Mutating a minibinder against DNA polymerase III subunit beta

The target was DNA polymerase III subunit beta: MSINKLLLTPNEQIALKEAKKLLKSKFPVQELMVFGSVARGKATEESDLDLLVITRRPVSHVEKHAMSDLVFEINLSNGTNISILVVDRDTWKTGLWSVLPLYQEVVRDGISL

The starting binder was: MSEEDREILYIYYKFMKKYMNAGDMKRLDEYFKSFEKFVDPDNPEMKEAKEIMKKEYEEAKKR

A model of the two together, with the target as the first chain:
Amino acid sequence: MSINKLLLTPNEQIALKEAKKLLKSKFPVQELMVFGSVARGKATEESDLDLLVITRRPVSHVEKHAMSDLVFEINLSNGTNISILVVDRDTWKTGLWSVLPLYQEVVRDGISL
Amino acid sequence: MSEEDREILYIYYKFMKKYMNAGDMKRLDEYFKSFEKFVDPDNPEMKEAKEIMKKEYEEAKKR
């Protein structure tokens, strides 16, 4: 399974490629996964492009703000609406996040970038 | 309430609102049921959050 199976606009493809590159270069990113309506092939024009960012270690609030700012700039440059959620791998797999329906959504529908 | 708990409540709120707006009642129901189990009834802040979300959930179901 690859990003090729997502129904993305050209601008979304550019934005995701840029986000992957910059987030991995500047932050301790282990994995990026698209989920939500885009991953299910049910997105509308108003849908966010939901991106889960799994990090190798917990990141600070300052780091989370910096990641959000970077994605905001990518969105402005490309006319996209990427929405990120950031979580470290331990919290994602074994912490309180694992009880959220979000966890099941990502397991069922998530597409790794 | 811990910072982790606040973050989890934010996630519930974010996705419940998302699914309300999208008209996805199946996922909205999944999130609300999970949210109800998460709320500590002895924590006043969580109890207030539940009352707010329950009201919005009930209004969404009328559609």

All structures and changes in binding described here were computed, not measured.

The first mutant changed Y to N at binder position 31, where tyrosine lay against target P101, L102 and E105 and hydrogen-bonded to E105 and the L102 backbone. Predicted binding ended up about as before. Asparagine only grazed P101, but new polar contacts elsewhere, including a salt bridge from binder K18 to target D48, may have compensated. The starting binder remained the parent sequence.

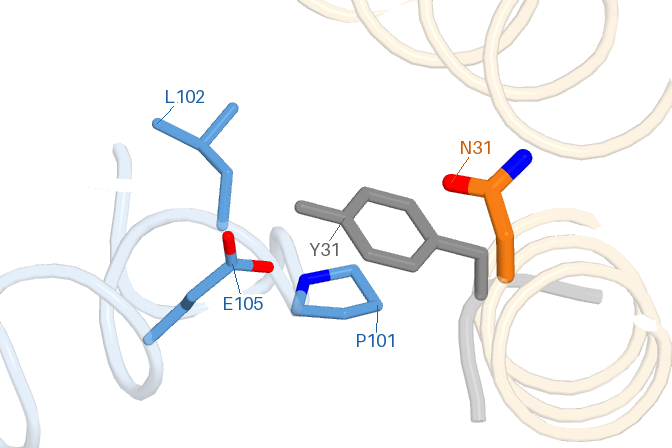
Y to N at position 31 beside target P101, L102 and E105, with the old side chain gray, the new one orange and target residues blue. Throughout, dashed lines are the polar contacts of just the one model drawn; some don't hold up in repeat predictions, and the text doesn't count them.

Next came I to F at position 11, where isoleucine rested on target W97 and L100. Against the parent sequence, this mutant ranked far lower for predicted binding. It could not be placed reliably, and the ring may have been too bulky.

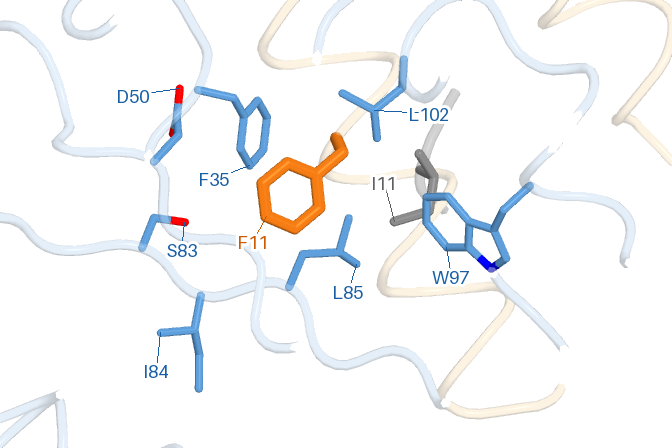
I to F at position 11, with target residues including L85, W97 and L102.

E to R at position 7 replaced a glutamate that formed a salt bridge with target K64 and touched W97. Association was predicted to be disfavored. Arginine put a positive charge beside K64, probably turning attraction into repulsion.

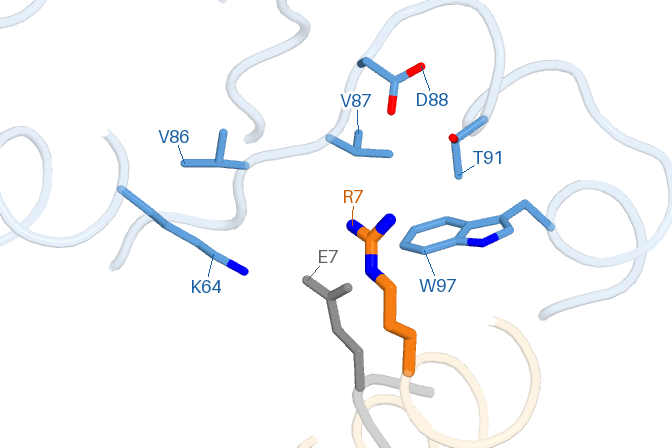
E to R at position 7, near target K64 and W97.

K to P at position 18 altered the salt-bridge partner of target D50. The binder ended up far worse in predicted binding, with no dependable pose. Proline cannot supply that charge and probably also disturbed the first helix.

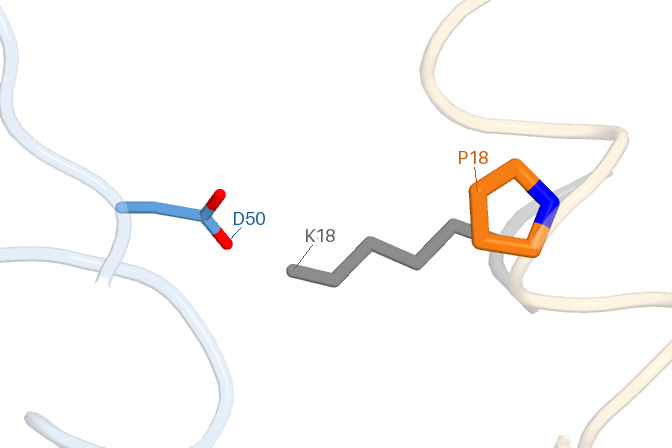
K to P at position 18, beside target D50.

I to V at position 8 shortened a side chain touching target L96, W97 and L100. The mutant ranked about level with the parent sequence for predicted binding and was not kept. Valine still reached L96 and L100, suggesting that the W97 contact was dispensable here.

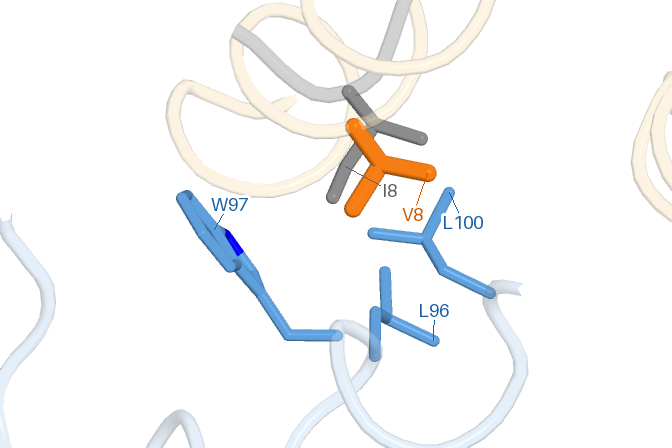
I to V at position 8, with target L96, W97 and L100.

Y to V at position 31 again replaced the tyrosine lying against target P101, L102 and E105. Modelled association was strongly disfavored, and no trustworthy pose emerged. Since asparagine had been tolerated, losing the ring could not alone explain this; the branched valine may have suited the second helix poorly.

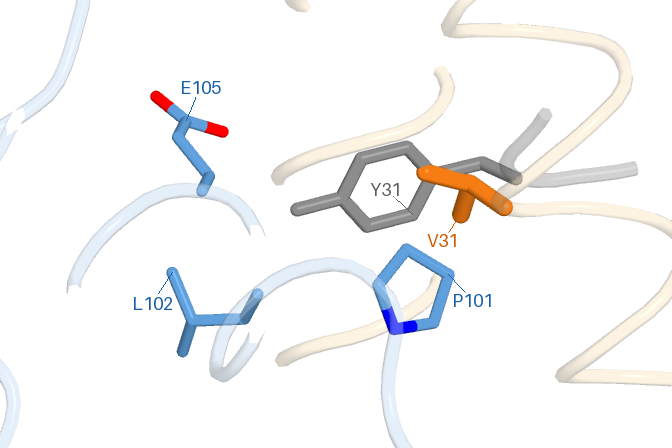
Y to V at position 31, with target P101, L102 and E105.

Y to W at position 12 enlarged a ring that sat on target L100. Predicted binding ended up weaker. The placement was uncertain, so a poor fit of the larger indole was only a guess.

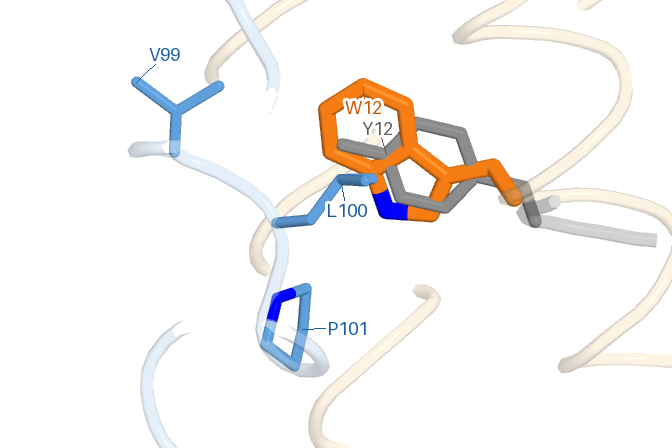
Y to W at position 12, with target V99, L100 and P101.

S to L at position 34 changed a small residue of the second helix that met target P101. This mutant ranked far below the parent sequence for predicted binding. It had no reliable pose, perhaps because leucine needed more room than the proline ring allowed.

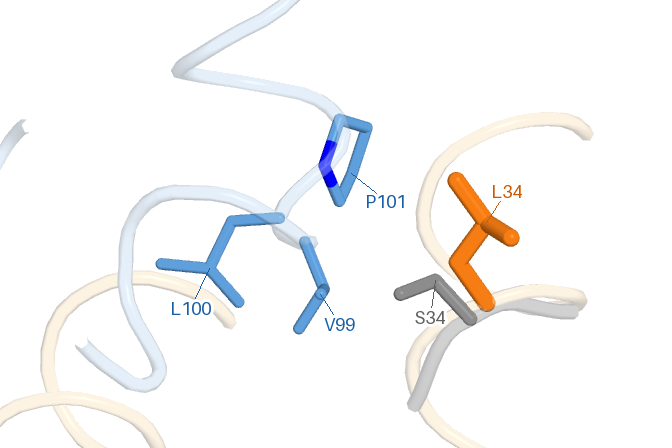
S to L at position 34, with target V99, L100 and P101.

Y to R at position 31 put a positive charge where tyrosine had met target P101, L102 and E105. Computed association was strongly disfavored. No convincing pose supported a salt bridge to E105, and the long side chain may have been hard to accommodate.

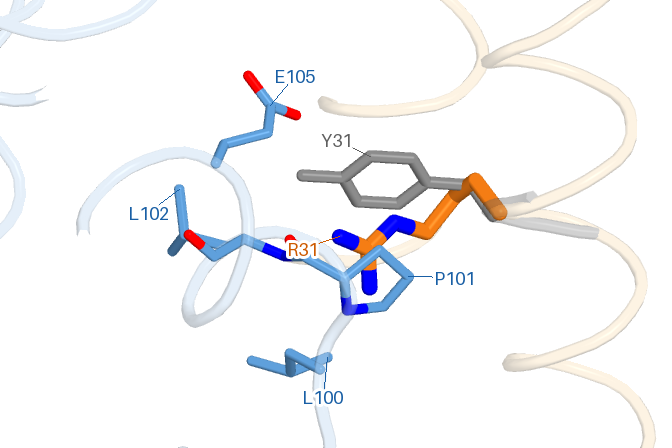
Y to R at position 31, overlaid on the earlier design's pose, with target P101, L102 and E105.

I to L at position 11 reshaped the side chain on target W97 and L100. Predicted binding ended up much the same, and the parent sequence stayed. Leucine kept both contacts and reached target L85, while binder K14 lost its hydrogen bond to target S83. The site seemed to accept aliphatic shapes more readily than a ring.

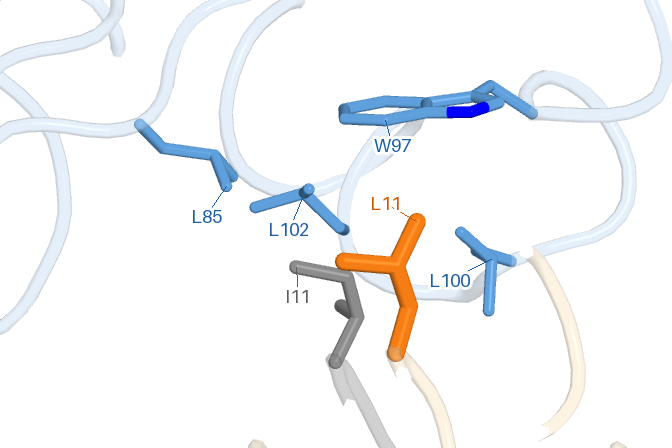
I to L at position 11, with target L85, W97, L100 and L102.

Y to F at position 12 removed the hydroxyl from the ring on target L100. The mutant ranked higher for predicted binding and became the parent sequence. Phenylalanine touched both V99 and L100 of the target; binder I8 and F38 also reached V99, and binder E30 met target P101. Closer nonpolar packing probably outweighed the hydrogen bonds lost from binder K14 to target S83 and from binder Y19 to target E105.

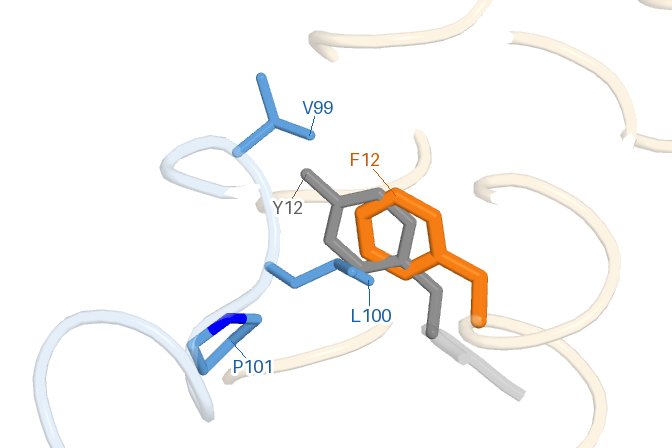
Y to F at position 12, with target V99, L100 and P101.

S to A at position 34 took the hydroxyl off the residue facing target P101. Association was predicted to be favored over the parent sequence, and the mutation was carried forward. The contacts did not change and so offered no explanation. Alanine probably helped by favoring the helix and presenting a nonpolar surface without leucine's bulk.

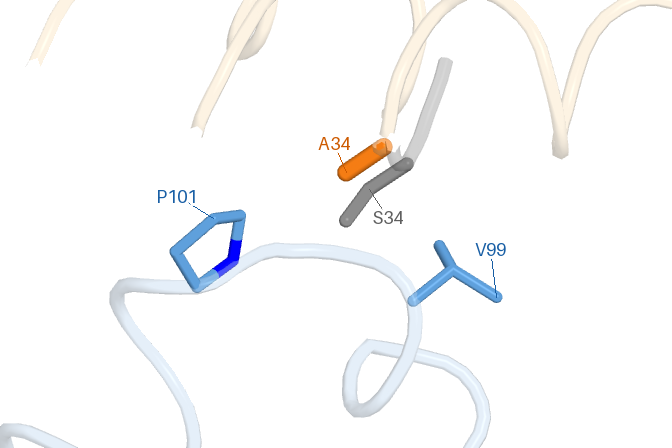
S to A at position 34, with target V99 and P101.

One mutant combined E to Y at position 4, E to K at position 7, F to M at position 15 and F to L at position 38. Binder E4 had grazed target L96, E7 had paired with target K64, F15 had lain against target F35, L85 and L102, and F38 had touched target V99. Predicted binding ended up far worse, with no reliable pose. Charge repulsion and lost aromatic packing were plausible causes, but no single mutation could be blamed.

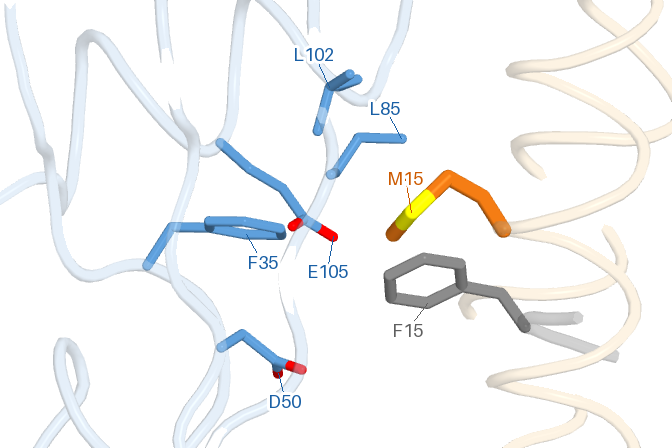
F to M at position 15, with target residues including F35, L85 and L102.

Another combined I to A at position 8, K to F at position 14, F to L at position 15 and E to F at position 30. Binder I8 had touched target W97, V99 and L100, and K14 had by now regained its hydrogen bond to target S83, alongside one to the I84 backbone. Binder F15 had met target F35, L85 and L102, and E30 target P101. The mutant ranked far lower for predicted binding and could not be placed with confidence. Packing and hydrogen bonding may both have suffered, though their effects were inseparable.

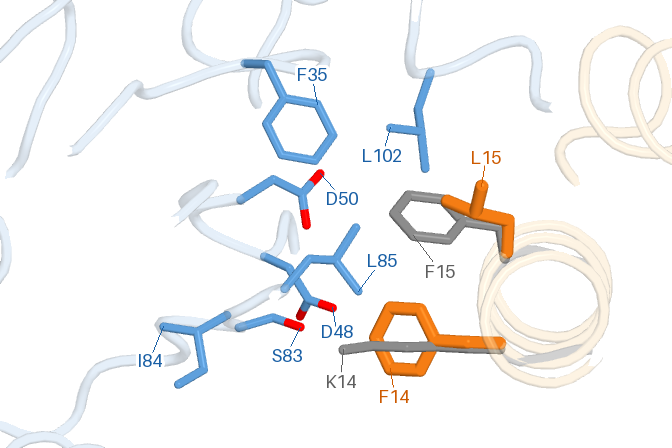
F to L at position 15 and K to F at position 14, overlaid on the earlier design's pose, near target F35, S83, I84 and L85.

Then came E to A at position 4, I to V at position 11, K to R at position 14 and F to Y at position 15. On the target, the old residues had respectively brushed L96; touched L85, W97 and L100; hydrogen-bonded to S83 and the I84 backbone; and rested on F35, L85 and L102. Modelled association was favored, and this became the parent sequence. Binder A4, V11 and R14 kept their predecessors' contacts, while Y15 retained target F35 and L102, lost L85 and hydrogen-bonded to D50. That bond may have helped, but no mutant isolated it.

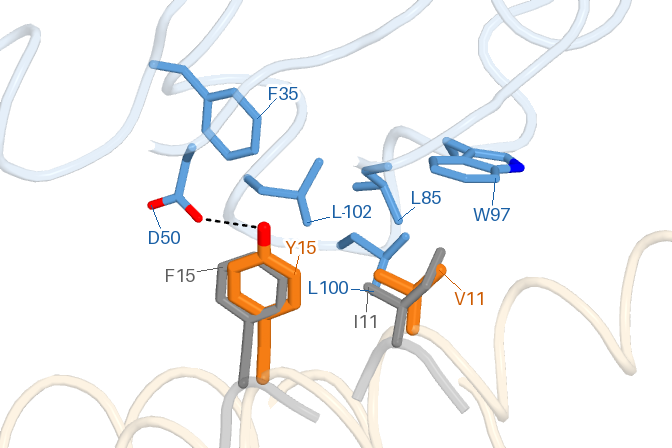
I to V at position 11 and F to Y at position 15, near target F35, D50, L85, W97, L100 and L102.

F to M at position 12 exchanged the ring on target V99 and L100 for a flexible chain. Predicted binding ended up weaker. Methionine reached the same residues, so the contacts did not explain the drop; a rigid ring may have covered them better.

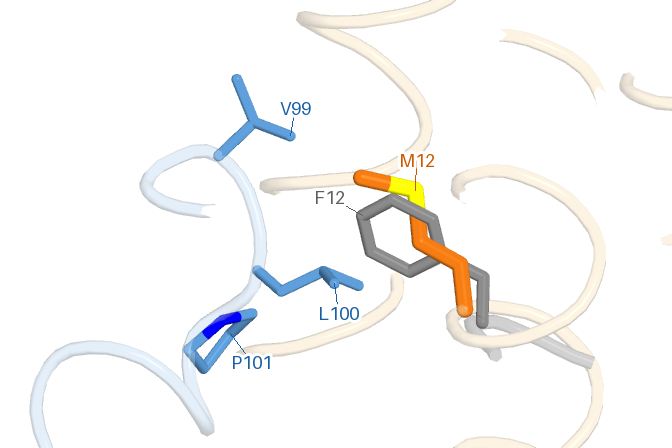
F to M at position 12, with target V99, L100 and P101.

F to L at position 12 replaced the same ring on target V99 and L100 with a branched chain. It ranked far below the parent sequence for predicted binding. Leucine held only L100, and binder Y15 lost its hydrogen bond to target D50, suggesting that a shorter reach here unsettled the neighboring interface.

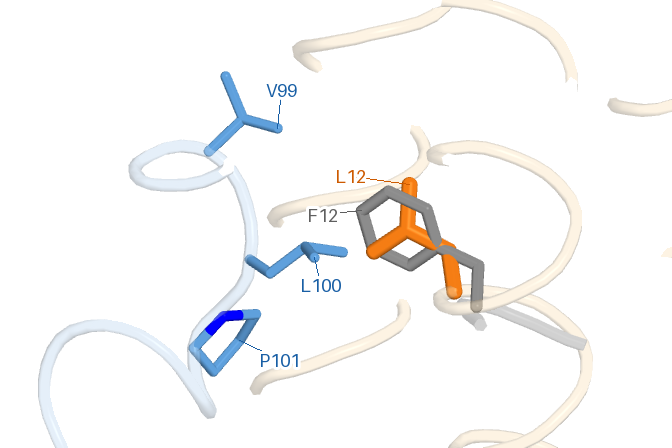
F to L at position 12, with target V99, L100 and P101.

E to D at position 58 shortened a residue of the third helix that made no lasting target contact. Predicted association was on par with the parent sequence, which was retained. Aspartate likewise stayed clear of the target, the likely reason, although binder Y15 picked up target L85.

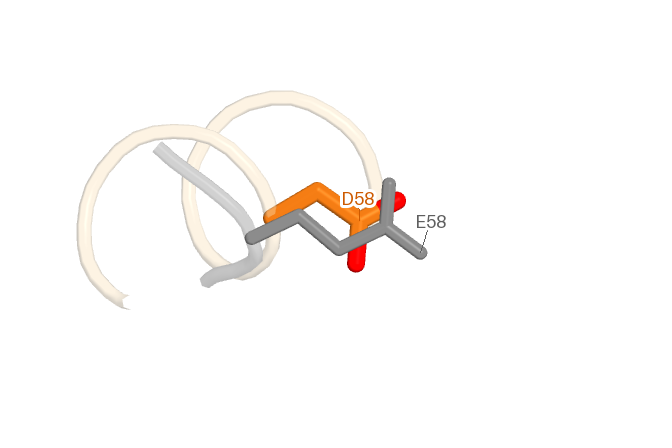
E to D at position 58, with no target residue near enough to draw.

The best design carried A4, V11, F12, R14, Y15 and A34. Its interface was confidently modelled, and it ranked far above the start for predicted binding.

Its sequence was: MSEADREILYVFYRYMKKYMNAGDMKRLDEYFKAFEKFVDPDNPEMKEAKEIMKKEYEEAKKR

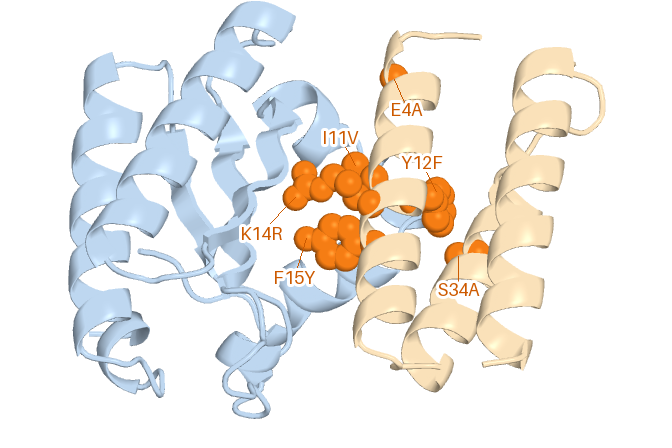
The final complex, with the target pale blue, the binder pale orange and side chains that differ from the start as orange spheres.

Overall, the predictions favored a closely fitted nonpolar face against the target's stretch from W97 to L102. On the binder, that meant modest aliphatic side chains at positions 8 and 11, phenylalanine at 12 over target V99 and L100, and alanine at 34 against target P101, with binder Y31 and F38 alongside. The preferred design also had an aromatic ring at 15 on target F35 and L102, an acid at 7 facing target K64, a hydrogen-bond donor at 14 for target S83 and I84, and lysine at 18 facing target D50. The predictions argued against a positive charge at 7, phenylalanine at 11, a larger ring or a nonaromatic chain at 12, proline at 18, valine or arginine at 31, and bulk at 34.